The starting design was an antibody Fv set against a largely helical face of an ORF6C domain-containing protein from Bacillales. Every structure and effect described here was predicted, and none rests on a binding measurement.

Target: MGVEQETLHLGEQRRIQKAIAGKVYELESNPAVHPELFKKLYREIKSRFEVSTYKEVKREDLQEVIRYIEGWAPRKVS

Starting design: VH: EVQLQQSGAELVKPGASVKLSCTSSGFTFLFSEEQWVKQRPEEGLEWIGRILPLLGKTKYDPKFQGKATITVDTSSNTAYLQLNSLTSEDTALYYCTRADPFNPDSGVYWGQGTLVTVSA VL: DIQMTQSPASLSASVGETVTITCRASGNSEKSESWFQQKQGKSPQLLVYSPSKLADGVPSRFSGSGSGTQYSLKINSLQPEDFGTYYCQHFHKHLYTFGGGTKLEIK

The two are predicted to dock like this:
Amino acid sequence: MGVEQETLHLGEQRRIQKAIAGKVYELESNPAVHPELFKKLYREIKSRFEVSTYKEVKREDLQEVIRYIEGWAPRKVS
Amino acid sequence: EVQLQQSGAELVKPGASVKLSCTSSGFTFLFSEEQWVKQRPEEGLEWIGRILPLLGKTKYDPKFQGKATITVDTSSNTAYLQLNSLTSEDTALYYCTRADPFNPDSGVYWGQGTLVTVSA
Amino acid sequence: DIQMTQSPASLSASVGETVTITCRASGNSEKSESWFQQKQGKSPQLLVYSPSKLADGVPSRFSGSGSGTQYSLKINSLQPEDFGTYYCQHFHKHLYTFGGGTKLEIK
């Protein structure tokens, strides 16, 4: 945690939130599938950026997180 | 506790417009669809449409295209339903609903309903 | 335009009986059928979604099934608190449509 500027401002958090929502609705229009997609994307963001929640992403990583979400597709796991 | 609080009953003249509100408290469901449902007295449920709060995108049942406009103010967690060119067929109870997209088992939250009465 | 046929429109049954309510859509379907219960004077409540998953707190005597254009809600061993009106809700091409409802009266 260094300086207080390491955390996302509310507007930056909103940008991530909009990217998540936009991607999920782009991939699937059927809301019955949305819970699975939201959970999977949320989990993969946390894993990729080593955070407990997307809100903890460092401000310097904001653009990388956005690009990751925008290029995301769910992997089929068996 | 999640609550959806709707605005109070409306008594309006034919041809007028009305704007109903629905405010959520407890937790915000930014990723949820915010939906509106009509129920005329002693009749079934009719889906009006929905808005995606973060994206501002709407969809309406064709019967309500041009009749209803759904908007949202995400800063106040309030959604609105505007009904235009009111007729007696618009006399009904109007519900707002939201779901938690991360916890689908928790169900769908409903407001208490707003009665709109259109009377000449 | 999707036509929804929910049957029966009304149903009378005794405590302990098993009943089935059916919803049929005129168009292609997606696996997103839901069932709601509305008690008199109250807002509707979700019972079943996707089409066989139970919402939290819903007794296991409720079950949903179906695919394509036909879906059913089954209520085993009816209880007095099951009185009310039941609605299916169908999702097709970005739009939701409710069935006409089934009024369940307990003898």

Numbering runs sequentially along the heavy chain (HC), the light chain (LC) and the target. The HC loops laid mostly hydrophobic side chains along target R14 to Y25 and P35 to Y42, while LC CDR3 met the target loop around S29 to P31. Each variant was built on, and compared with, the best design so far, termed the parent sequence.

The first replacement, HC L30I, altered a CDR1 leucine that only grazed target R14 and Q17. Carrying it, the binder was predicted to attach about as firmly as before, and the parent sequence stayed. The isoleucine packed against target Q17 and LC S32 gained a hydrogen bond to target N30, but HC F102 left target Y42, perhaps cancelling any benefit.

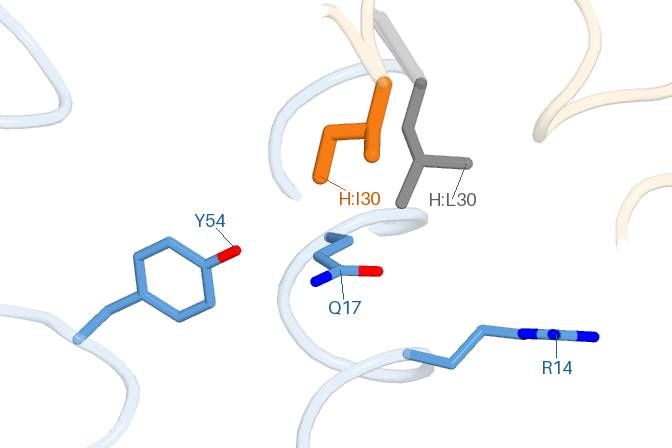
HC L30I beside target R14, Q17 and Y54, with the old side chain gray, the new one orange and target residues blue. Each close-up shows one of several predicted models, with close polar atoms joined by dashes; a bond that most other predictions lack is treated as absent in the text.

HC L55Q and LC F91H together replaced a leucine lying on target A21 and G22 and a phenylalanine lying on target N30 and P31. Predicted binding was down, and the pair was dropped. No reliable pose emerged; both sites had become more polar, which may have weakened their packing.

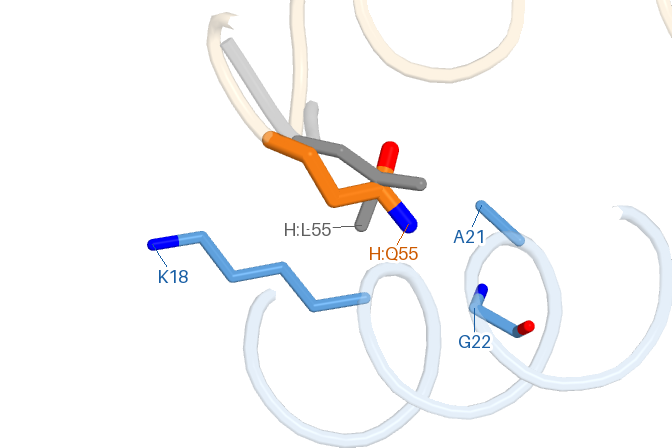
HC L55Q near target K18, A21 and G22, overlaid on the parent pose.

The next variant combined HC L52R and F102I with LC S32K and F91W. HC L52 had rested on target Y25, HC F102 on target F38 and Y42, and LC F91 on target N30 and P31, while LC S32 skimmed target N30 and A32. Once these replacements were made, the binder was expected to hold more loosely, and they were discarded. Its placement was uncertain, and no one change could be blamed.

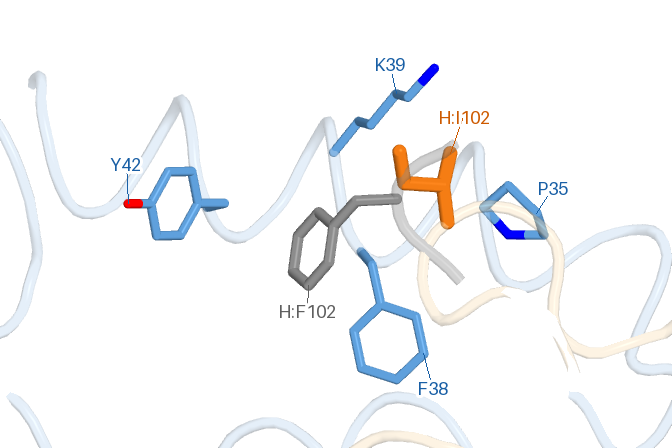
HC F102I near target P35, F38, K39 and Y42, overlaid on the parent pose.

HC L54Q and P104W were tried with LC E30S and Y96V. HC L54 had covered target R14, Q17 and K18, HC P104 met target P35, LC E30 brushed target N30, and LC Y96 met target P31. This variant's computed binding fell short of the parent's, and it was set aside. It could not be placed with confidence, possibly because several packing surfaces were reshaped at once.

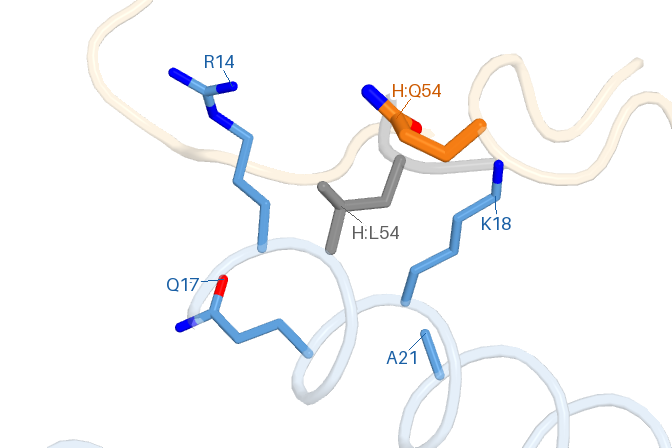
HC L54Q with target R14, Q17, K18 and A21.

HC L30I then reappeared alongside HC F102Y, LC S32A and LC K93T. HC F102 had packed on target F38 and Y42, HC L30 and LC S32 made only glancing contacts, and LC K93 had no lasting partner. With this set, the binder was predicted to bind more avidly, and it became the parent sequence. HC I30 packed on target Q17, HC Y102 kept the aromatic contacts, LC A32 settled against target P31, and LC T93 still had no steady contact. Alanine against proline is a plausible hydrophobic gain, but only HC L30I had been tested alone, to little effect.

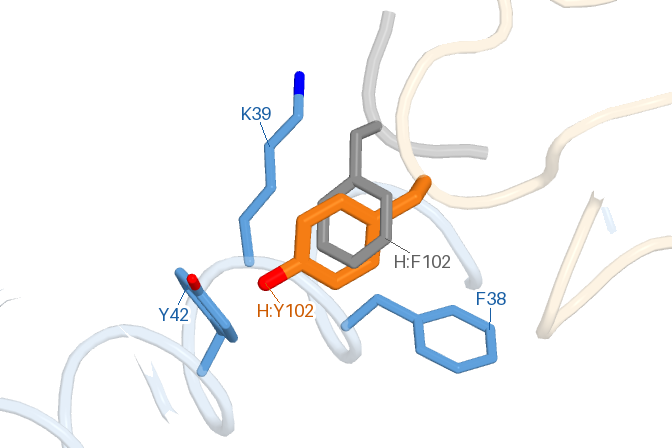
HC F102Y with target F38, K39 and Y42.

LC S29I replaced a CDR1 serine that scarcely reached target N30. Carrying it, the binder was expected to attach far less firmly, and the serine was kept. No dependable pose was found. So slight a contact does not explain the loss, although a branched side chain may have distorted the loop.

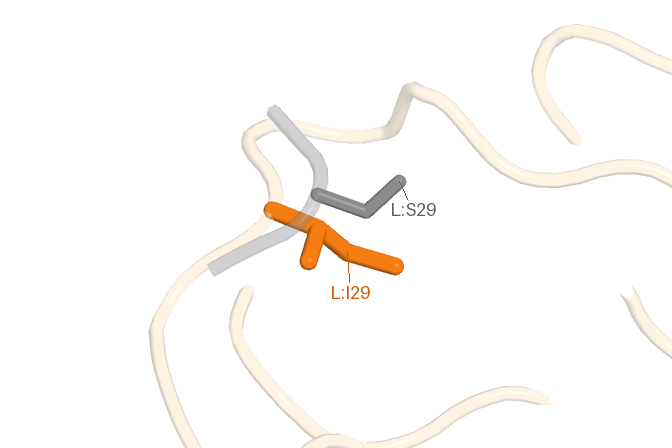
LC S29I overlaid on the parent pose, with no target residue close enough to be drawn.

LC F91M exchanged the ring that now spanned target S29, N30 and P31 for a flexible chain. Predicted binding was sharply down, and the replacement was rejected. The pose became uncertain, suggesting that methionine could not reproduce the flat surface a ring offers to proline.

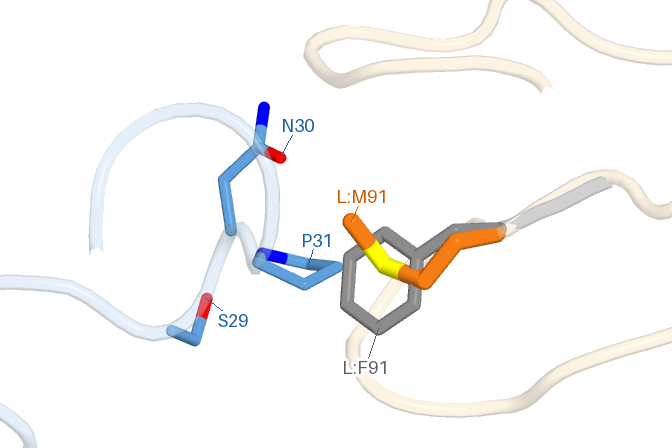
LC F91M near target S29, N30 and P31, overlaid on the parent pose.

LC F91L put a branched side chain in place of the same ring. Once it was installed, the modelled binder held far more loosely, so phenylalanine stayed. Again no convincing pose formed, implying that hydrophobicity alone was insufficient here.

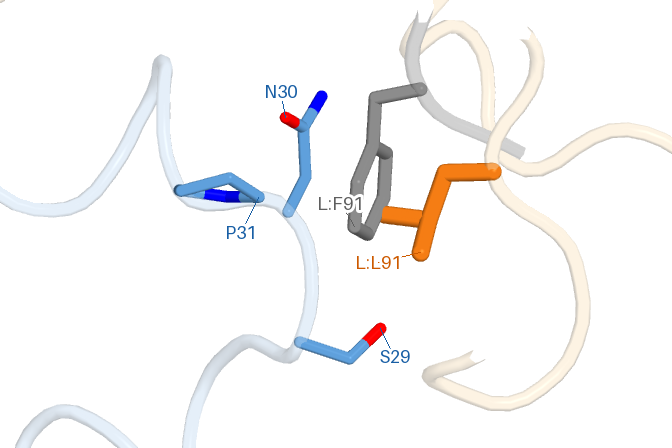
LC F91L with target S29, N30 and P31.

Another variant joined HC F31G, L52R, L54G and P101N. HC F31 had lain across target Q17, I20, A21 and F38, the leucines on target Y25 and on target R14, Q17 and K18, and the proline on target F38. Its computed binding underperformed the parent sequence, and it was abandoned. HC G31 and G54 barely reached the target, whereas HC R52 still packed on target Y25, and HC N101 hydrogen-bonded to that tyrosine while retaining target F38. HC T28 and I30 gained contacts, but HC L55, HC Y102 and LC F91 each lost some. The additions probably could not repay the missing hydrophobic bulk.

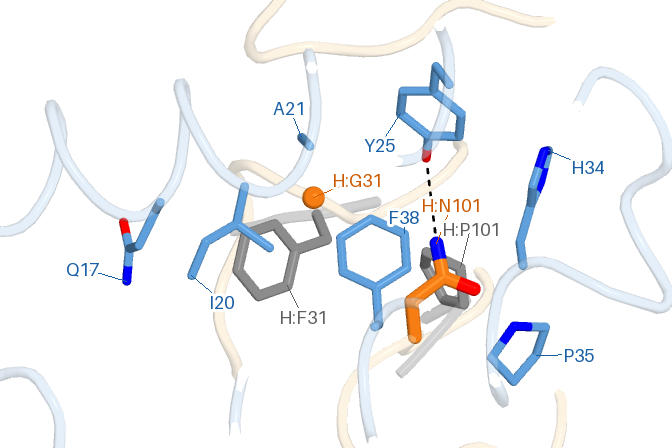
HC F31G and P101N with target Q17, I20, A21, Y25, H34, P35 and F38.

HC L54M, at the leucine over target R14, Q17 and K18, was paired with LC F91L, at the ring over target S29 to P31. With both, the binder was expected to bind much less avidly, and neither was kept. The pose was unresolved. Since LC F91L alone had caused a large loss, little could be learned about the methionine.

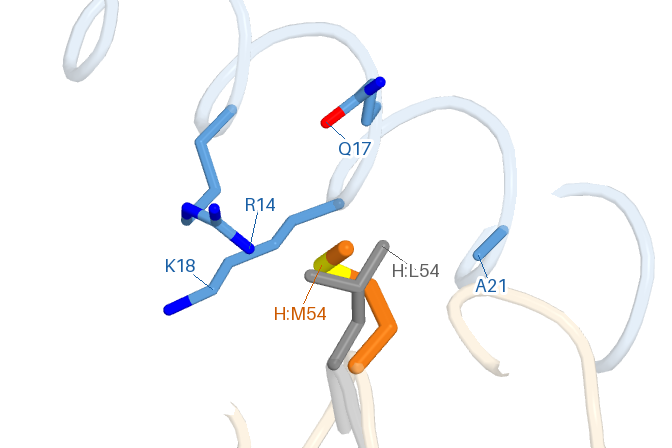
HC L54M with target R14, Q17, K18 and A21.

HC L54T altered the same leucine, together with LC S29Q at the serine bordering target N30. Carrying them, the binder was predicted to attach less firmly, and the parent sequence stood. No trustworthy pose emerged. Threonine may have covered the target's long side chains poorly, or glutamine may have crowded the LC loop.

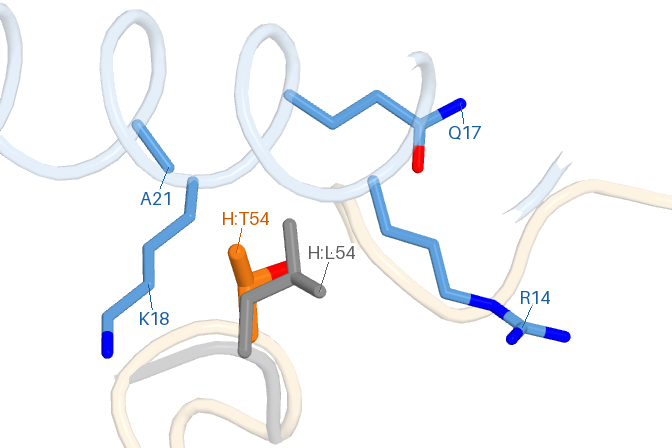
HC L54T with target R14, Q17, K18 and A21.

HC L52F and P101F placed rings where leucine had met target Y25 and proline had met target F38. Predicted binding was far down, and the pair was discarded. The complex had no well-defined pose; steric crowding or the loss of proline's restraint on CDR3 could have been responsible.

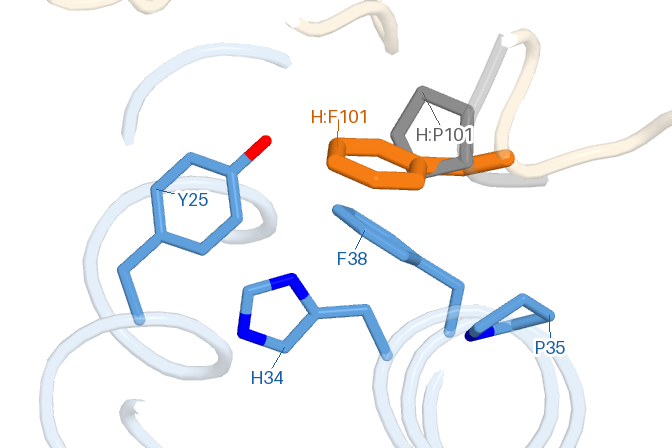
HC P101F with target Y25, H34, P35 and F38.

LC F91Q and H94A replaced the ring over target S29 to P31 and a histidine resting on target S29. Once both were changed, the binder was expected to hold much more loosely, and the variant was rejected. Its pose was indeterminate, consistent with the earlier losses at LC F91, although the histidine's share was unknown.

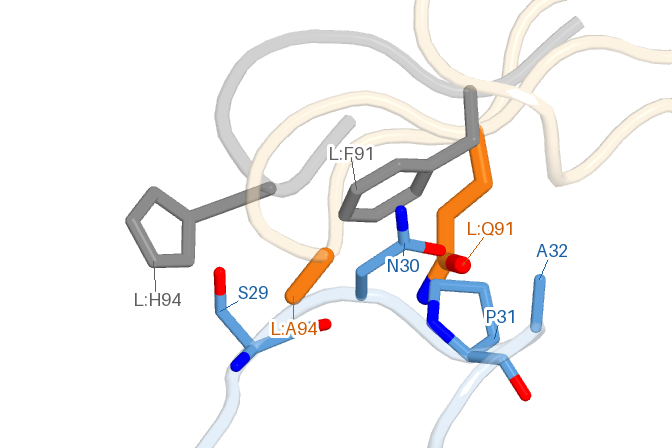
LC F91Q and H94A near target S29, N30, P31 and A32, overlaid on the parent pose.

HC F31E introduced a charge in place of the ring lying on target Q17, I20, A21 and F38. Its computed binding trailed the parent's, and it was not retained. No reliable pose remained, probably because a carboxylate is costly to bury against a mostly nonpolar patch.

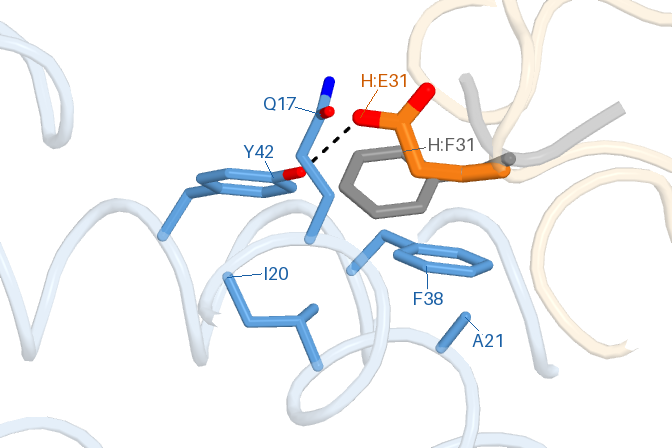
HC F31E with target Q17, I20, A21, F38 and Y42.

HC F31D offered a shorter acid to the same patch. With it, the binder was predicted to bind less avidly, and phenylalanine remained. The pose was again uncertain, suggesting that the difficulty lay in the charge or the missing ring, whatever the acid's length.

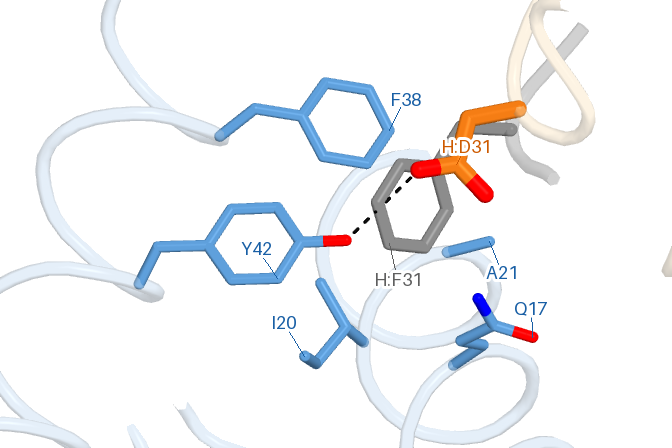
HC F31D with target Q17, I20, A21, F38 and Y42.

HC L52V shortened the leucine on target Y25, and LC E30N replaced a glutamate that by now hydrogen-bonded to target N30, both through a backbone link and through a further bond. Carrying the pair, the binder was expected to attach more firmly, and it became the parent sequence. HC V52 still packed on target Y25, LC N30 kept only the backbone bond, and HC I30 reached target Y54. A snugger fit or the removal of an interfacial charge may have helped, but the two were not separated.

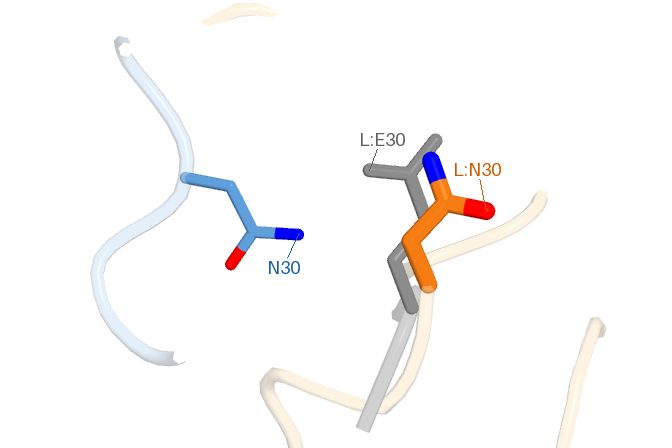
LC E30N with target N30.

HC Y102T replaced a CDR3 tyrosine then packing on target F38, K39 and Y42. Predicted binding was up, and the replacement was kept. Threonine contacted only target F38, and HC I30 lost target Y54. These reduced contacts do not explain the gain, though a smaller residue might have let the loop settle more easily.

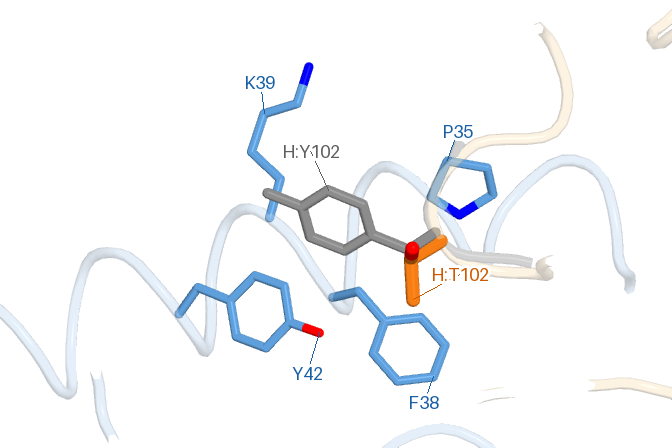
HC Y102T with target P35, F38, K39 and Y42.

This variant was the best overall, carrying HC L30I, L52V and F102T with LC E30N, S32A and K93T. It was predicted to bind far better than the starting design, with moderate confidence in its interface.

Final design: VH: EVQLQQSGAELVKPGASVKLSCTSSGFTFIFSEEQWVKQRPEEGLEWIGRIVPLLGKTKYDPKFQGKATITVDTSSNTAYLQLNSLTSEDTALYYCTRADPTNPDSGVYWGQGTLVTVSA VL: DIQMTQSPASLSASVGETVTITCRASGNSNKAESWFQQKQGKSPQLLVYSPSKLADGVPSRFSGSGSGTQYSLKINSLQPEDFGTYYCQHFHTHLYTFGGGTKLEIK

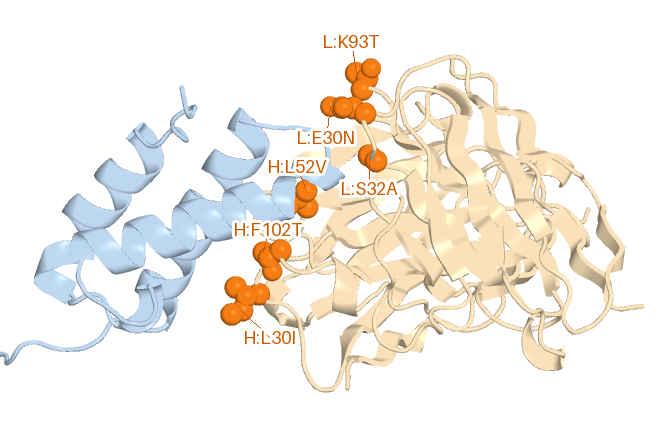
The final complex, with the target pale blue, the binder pale orange and side chains that differ from the start shown as orange spheres.

The predictions favored a mainly hydrophobic interface with phenylalanine at two sites: HC F31 against target Q17, I20, A21, F38 and Y42, and LC F91 against target S29 to P31. Around target Y25 they favored aliphatic HC V52 and L55, with a hydrogen bond from HC E33, while HC I30 and L54 covered the target Q17 and K18 region. Compact HC P101, T102 and P104 suited target F38 and P35, and LC A32 and Y96 met target P31, beside a backbone bond from LC N30 to target N30. Several of these preferences were never tested singly. The clearest things to avoid were acids at HC 31, aliphatic substitutes at LC 91, isoleucine at LC 29, and rings added at HC 52 and 101 together.